Engineer: The target is an Rrf2 family protein from bacteria, a predicted transcriptional regulator of sulfate adenylyltransferase. Its sequence is: MQVNAKVDYALRALVELANAGPGPVKAEAISRAQGIPLKFLENIMLELRHAGLVISQRGQVGGYRLGREPNEITLADIIRVVDGPLANVRGLSPERLEYTGPATALRDVWIALRANMRAVLEAVTLEDLRDGVLPPQVLALTQAPDAWSRR

The starting design is a 92-residue minibinder: DEERYARELWDYFNFADELGKEYARRFGNDEMPSAVLHAAAEISDALLSGSMSDDELVEEFLALLRERGVQFSEEEERIIRDRLRDFLRRRR

Computed backbone of the complex, before any changes:
């Protein structure tokens, strides 16, 4: 799985809203702060609003604010909204895959991968990102041997 | 309507994102995806409204990439032209 531009921009936009506090933030300000093309950001914000992750306010002093508390929104929640279920294989969730012969173990590999993805992405909230303080179990993964090496 | 406009803009955004990633993979340029997305955004209204011809859109897109510092060979330019022209034809 790769993090596409839509996911990356959605995450950046939501962290900006979490950091701004309770007042609304204009899309133009988010666009400037994170280097997100305004037209695409506005389209992403529409999806986030439909999912209840942001609330829009009309008027001259309007903009966007979070629809939930920052500590109630995980990275996994955001990814599911903008990109769909974690770790799908060719459109199917891992438990629905059917393999034969020597390939039979692949389903369990995909289940294990999804479990590890959830362990990271469900543990990190917008509040954690805003505060720059990751959960200890997530931070520890960044300290594993070769975690920073390209392969 | 507004929902159709948003879907068309999203199709275009996905095309631009995939184009930038493909080009970056071919030529090892991690900055290319951002440049492509920004150039795409600048012409998006003209593209969706039909106010520019396909040839005009292609030339403006390439010019915007160059303004953002993208260097590309004649072969790379041809690939970008062909991909954008194919996208424009498919949406009509």
């Amino acid at each position: 799985m790769q993090v596409n531009a839509k996911v990356d921009y959605a995450l950046r936009a939501l962290v900006e809203l979490a950091n701004a506090g309770p007042g609304p933030v204009k899309a133009e300000a988010i666009s400037r702060a994170q280097g997100i093309p305004l037209k695409f950001l506005e389209n992403i914000m529409l999806e986030l609003r439909h999912a209840g992750l942001v609330i829009s306010q009309r008027g001259q002093v309007g903009g966007y604010r979070l629809g939930r508390e920052p500590n109630e929104i995980t990275l996994a929640d955001i990814i599911r909204v903008v990109d769909g279920p974690l770790a799908n294989v060719r459109g199917l969730s891992p438990e629905r895959l059917e393999y034969t012969g020597p390939a039979t173990a692949l389903r369990d590999v995909w289940i294990a991968l999804r479990a590890n993805m959830r362990a990271v992405l469900e543990a990190v909230t917008l509040e954690d990102l805003r505060d720059g303080v990751l959960p200890p179990q997530v931070l520890a993964l960044t300290q594993a041997p070769d975690a920073w090496s390209r392969r | 309507d507004e929902e159709r406009y948003a879907r068309e803009l999203w199709d275009y955004f996905n095309f631009a994102d995939e184009l930038g990633k493909e080009y970056a993979r071919r030529f090892g340029n991690d900055e290319m995806p951002s440049a492509v997305l920004h150039a795409a955004a600048e012409i998006s209204d003209a593209l969706l409204s039909g106010s520019m011809s396909d040839d005009e859109l292609v030339e403006e897109f390439l010019a915007l990439l160059r303004e953002r510092g993208v260097q590309f060979s004649e072969e790379e330019e041809r690939i970008i032209r062909d991909r954008l022209r194919d996208f424009l034809r498919r949406r009509r």

What does the site look like?

Analyst: The structures and binding effects are all computed rather than measured, so they may be mistaken. The target offers a nonpolar patch around Y9, F40 and I44, bordered by K6, K39 and N43. From binder helix 1, L9 and F13 lie against target F40, W10 rests on target K6, N43 and I44, and D17 hydrogen bonds to the backbone of target A5. From binder helix 2, L37, A40 and A41 also meet target F40, H38 touches target loop residue P37, and D45 forms a salt bridge with target K39.

Engineer: With that as the parent sequence, what does L37I/D45Y do?

Analyst: Predicted affinity decreases. In the parent, binder L37 contacts target Y9 and F40, and binder D45 pairs with target K39. The candidate cannot be placed reliably, so its contacts are unknown. Isoleucine's different branching or the lost charge could be responsible.

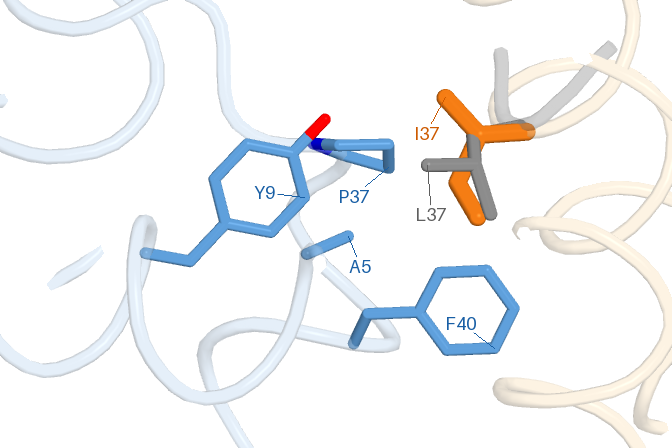
Binder edit L37I near target Y9, P37 and F40, with the old side chain gray, the new one orange and target residues blue. Throughout, dashed lines are the polar contacts of just the one model drawn; the text follows the consensus of the predictions, so the two can differ.

Engineer: What about W10A/L37M?

Analyst: This candidate is expected to be a weaker binder, and its position on the target is uncertain. Alanine probably cannot cover target K6, N43 and I44 as tryptophan does, while methionine puts a more flexible chain by target Y9 and F40. Their effects cannot be separated.

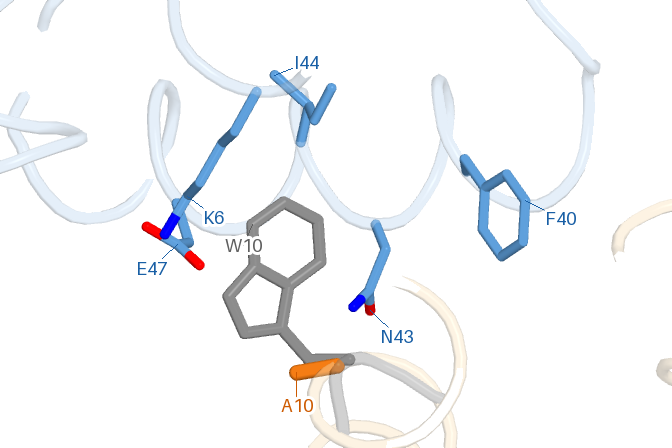
Binder edit W10A, overlaid on the parent's pose, with target K6, N43 and I44.

Engineer: And K21T?

Analyst: Predicted affinity rises. Binder K21, on helix 1, only grazes target Q2 and N4, and threonine makes no lasting contact, so the contacts do not explain the gain. K21T joins the parent sequence.

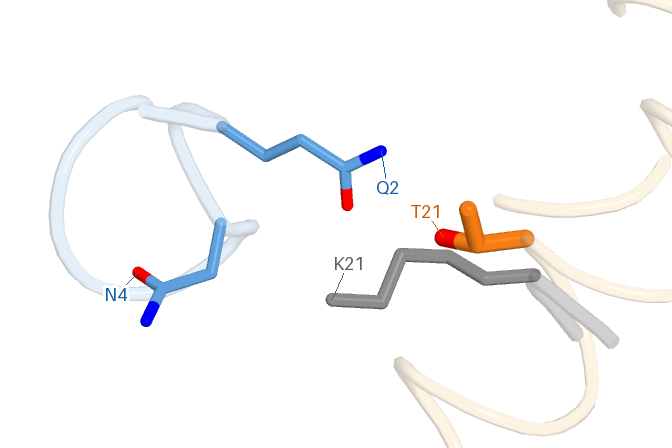
Binder edit K21T with target Q2 and N4.

Engineer: How does L9E/D17Y fare?

Analyst: Predicted binding is much weaker. Binder L9 normally sits against target K39, F40 and N43, while binder D17 bonds to the backbone of target A5. No dependable arrangement emerges, but a charge beside an aromatic ring and a bulky replacement for a short hydrogen bond acceptor are both plausible costs.

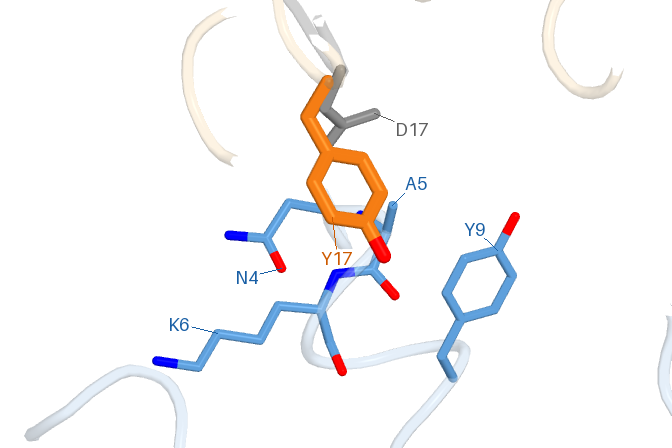
Binder edit D17Y, overlaid on the parent's pose, with target N4, A5 and K6.

Engineer: What happens with W10K/H38S?

Analyst: Predicted affinity falls sharply. The parent's W10 touches target K6, N43 and I44 and hydrogen bonds to target E47, and its H38 rests on target P37. The new contacts are unresolved. Both rings are gone, and the added lysine may be repelled by target K6.

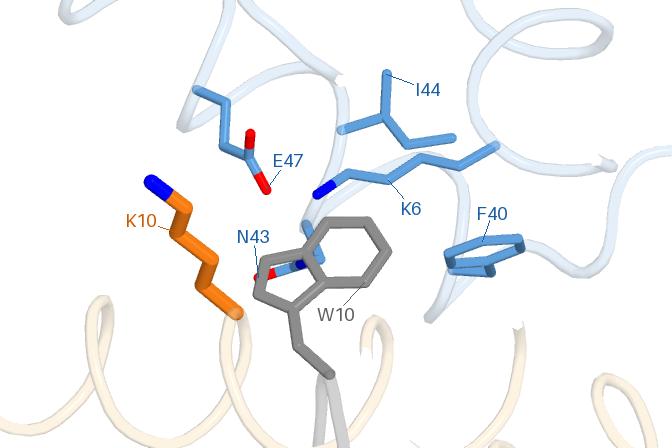
Binder edit W10K among target K6, N43, I44 and E47.

Engineer: What does F13I do?

Analyst: It is predicted to boost binding. Isoleucine keeps target K6 and F40, gives up target A5 and Y9, and reaches target N43. Nearby, binder W10 gains a backbone hydrogen bond with target K6 and contact with target V82, and binder Y12 meets target F40. The smaller side chain may let helix 1 settle differently. F13I is carried forward.

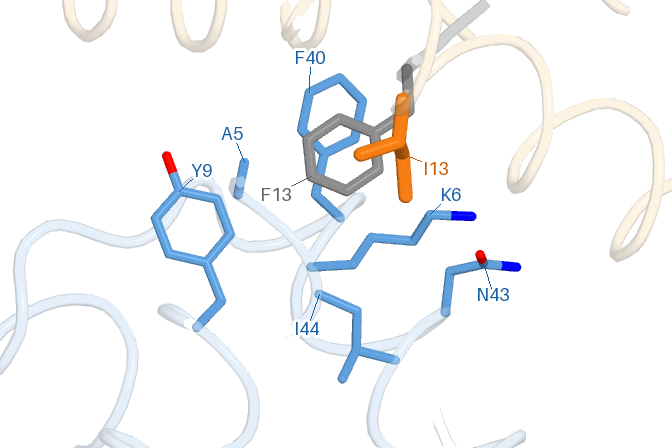
Binder edit F13I with target K6, Y9, F40 and N43.

Engineer: And H38A/I79F?

Analyst: Predicted affinity decreases greatly, and the binding geometry is unclear. H38A removes the ring that lies on target P37. Binder I79, on helix 4, has no regular contact with the target, so phenylalanine there might disturb the binder's own fold. Either edit could be at fault.

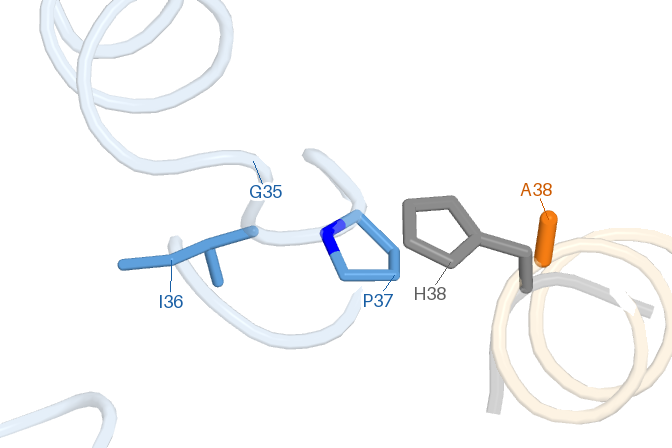
Binder edit H38A beside target G35, I36 and P37.

Engineer: What about I13P?

Analyst: This candidate is expected to be a far weaker binder. Binder I13 contacts target K6, F40 and N43, whereas the proline version has no trustworthy placement. Proline lacks the backbone hydrogen a helix needs, so it probably distorts helix 1 at the centre of the interface.

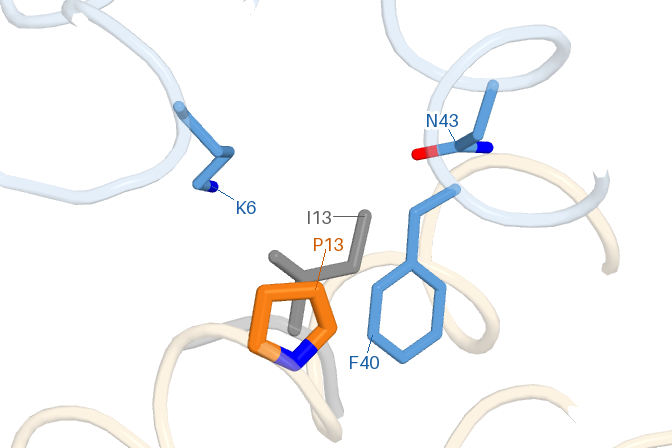
Binder edit I13P, overlaid on the parent's pose, with target K6, F40 and N43.

Engineer: How does W10S/D45Y compare?

Analyst: Predicted affinity falls steeply. Serine hydrogen bonds to target K6 and E47 but loses tryptophan's contact with target I44 and V82. Tyrosine only brushes target K39, where aspartate makes a salt bridge. Binder L9, I13 and N14 lose contacts too. The new hydrogen bonds apparently cannot offset the combined losses.

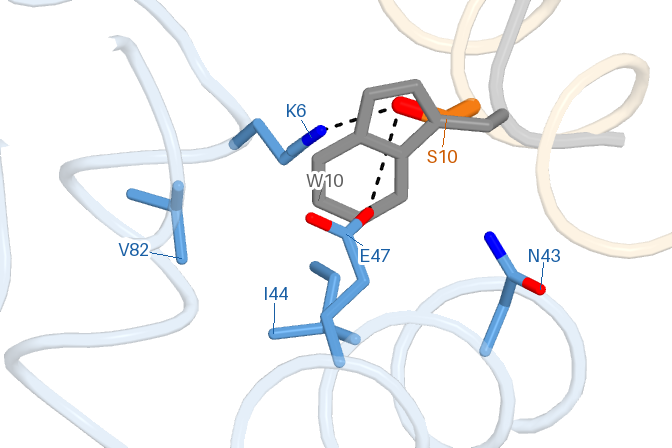
Binder edit W10S with target K6, I44, E47 and V82.

Engineer: And W10Y/D17I?

Analyst: The pair is predicted to diminish binding greatly, with no clear bound arrangement. Tyrosine may not span target K6, I44, E47 and V82 as tryptophan does, and isoleucine's side chain cannot hydrogen bond to the backbone of target A5. Neither edit is isolated.

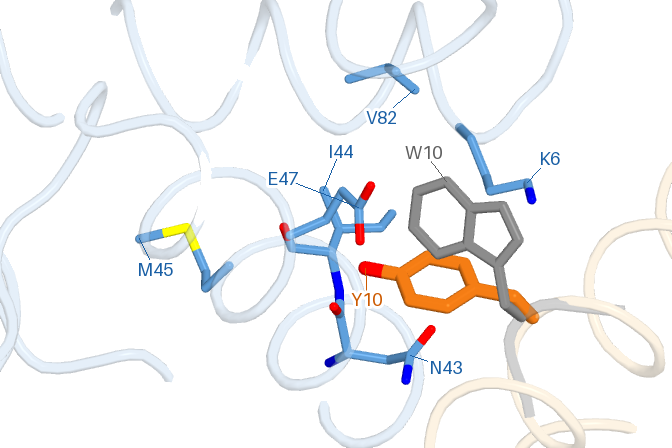
Binder edit W10Y, overlaid on the parent's pose, with target K6, I44, E47 and V82.

Engineer: What does Y23L do?

Analyst: Predicted binding is much weaker. Neither residue at this helix 1 position steadily touches the target, yet the interface shifts. Binder W10 trades its backbone hydrogen bond with target K6 for a bond to target E47, binder A6 loses its bond to target N43, and binder L9 leaves target K39. The effect seems indirect, perhaps through the binder's internal packing.

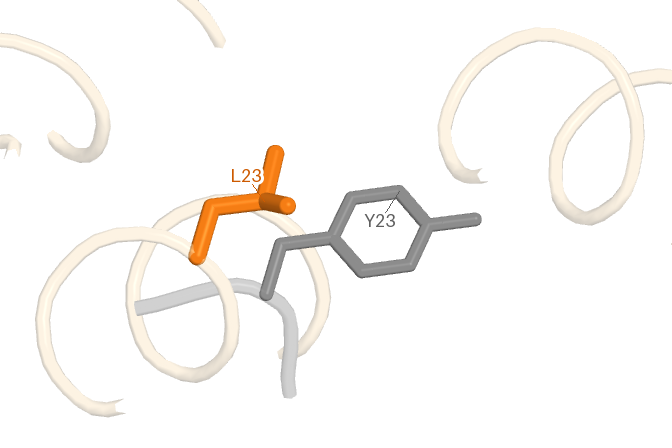
Binder edit Y23L, with no target residue close enough to draw.

Engineer: What about W10D/I13F?

Analyst: Predicted affinity increases. Aspartate gives up tryptophan's broad contact but forms a salt bridge with target K6, despite lying near the like charge of target E47. The restored phenylalanine touches target A5, K6, Y9, F40 and now I44, perhaps filling space that tryptophan vacates. Binder N14 loses its bond to target K6, and binder L37 leaves target A5. The gain belongs to the pair, and both enter the parent sequence.

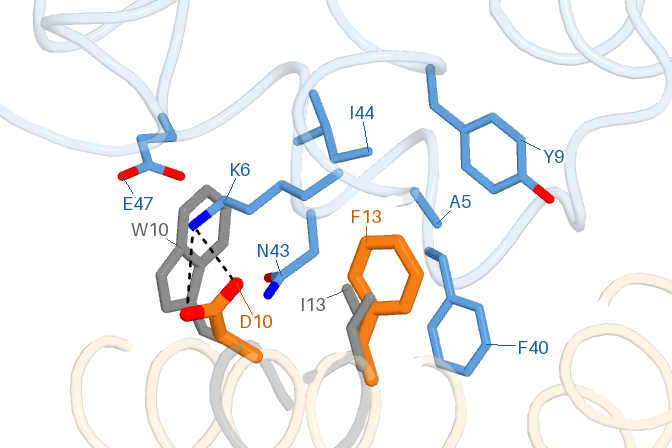
Binder edits W10D/I13F with target K6, Y9, F40, I44 and E47.

Engineer: And L9F?

Analyst: Predicted affinity falls. Phenylalanine meets target K39, F40 and N43 just as leucine does, but the backbone hydrogen bond between binder A6 and target N43 disappears. The larger ring may hold that end of helix 1 away.

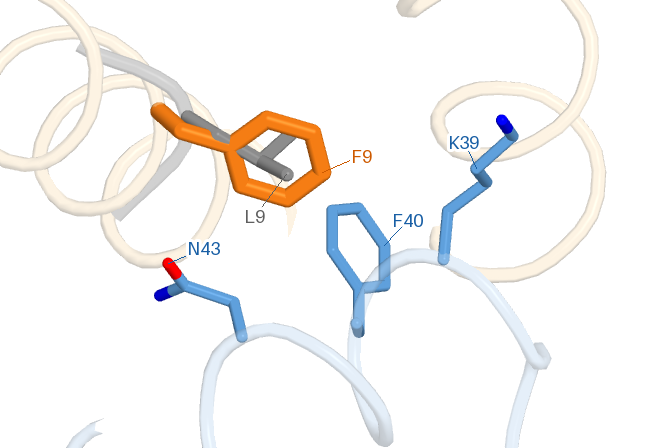
Binder edit L9F against target K39, F40 and N43.

Engineer: How does F13Y fare?

Analyst: It is predicted to diminish binding severely. Tyrosine keeps target F40 and reaches target K39, but loses target A5, K6, Y9 and I44. Binder L9 and Y12 also come off target F40. The added hydroxyl is probably hard to bury in this nonpolar patch.

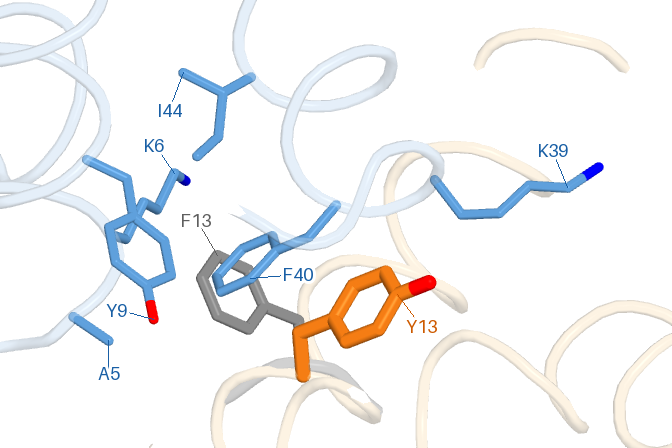
Binder edit F13Y with target Y9, K39, F40 and I44.

Engineer: What happens with Y23L/S34E?

Analyst: Predicted binding is stronger. Binder position 23 remains off the interface, and on helix 2, glutamate just skims target G35 where serine has no stable contact. That explains little. Since Y23L alone is unfavorable in an earlier parent, either S34E or the changes at binder positions 10 and 13 may account for the difference. Both edits are kept.

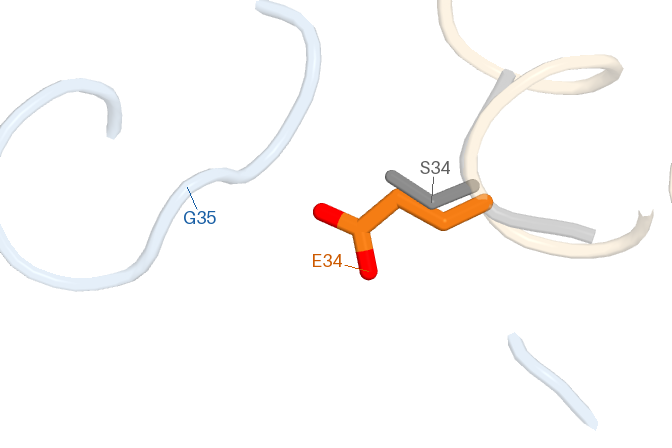
Binder edit S34E near target G35.

Engineer: And Y12L/F13Y?

Analyst: Predicted affinity decreases sharply. Leucine loses the contact that binder Y12 makes with target F40. Binder Y13 holds target K6, F40 and I44 but not A5 or Y9. This agrees with F13Y alone, though the share due to Y12L is unknown.

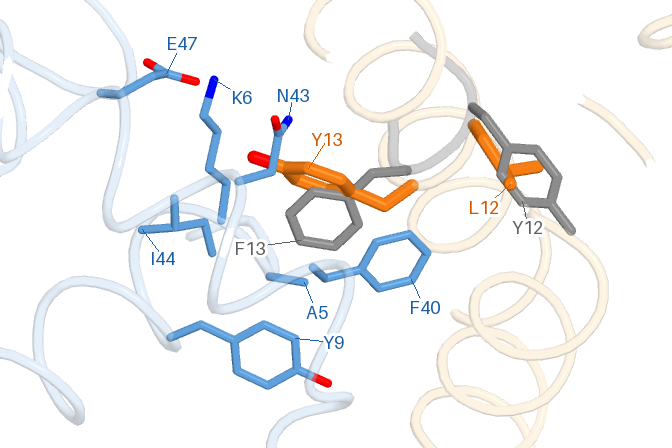
Binder edits Y12L/F13Y with target A5, K6, Y9, F40 and I44.

Engineer: Which candidate ranks highest overall?

Analyst: The one carrying W10D/K21T/Y23L/S34E, with binder position 13 back at phenylalanine. It is expected to be a much stronger binder than the start, and its interface is predicted with confidence. Its sequence is: DEERYARELDDYFNFADELGTELARRFGNDEMPEAVLHAAAEISDALLSGSMSDDELVEEFLALLRERGVQFSEEEERIIRDRLRDFLRRRR

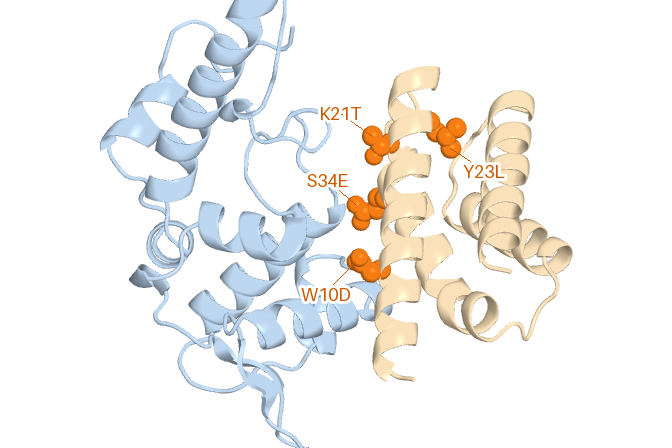
The whole final complex, with the target pale blue, the binder pale orange and side chains that differ from the start as orange spheres.

Engineer: So what does this target want from a binder?

Analyst: The predictions favor a nonpolar cradle for target F40, built from binder L9, Y12, F13, L37, A40 and A41. Binder position 13 suits a hydrophobic side chain matched to its neighbor: isoleucine beside W10, or phenylalanine beside D10 in the best candidate. At binder position 9, leucine is preferred to phenylalanine.

Around that core, they favor acidic binder residues, with D10 pairing with target K6, D45 with target K39, and D17 bonding to the backbone of target A5. Binder H38 holds the target loop, lying on P37 and bonding to the backbone of G35. Support for these positions comes from paired edits, so it is less certain.

The predictions argue against proline or tyrosine at binder position 13 and, more tentatively, against a charge at 9 or lysine at 10. Positions off the interface, such as binder 23, also need care, since the same edit can fare differently as other residues change.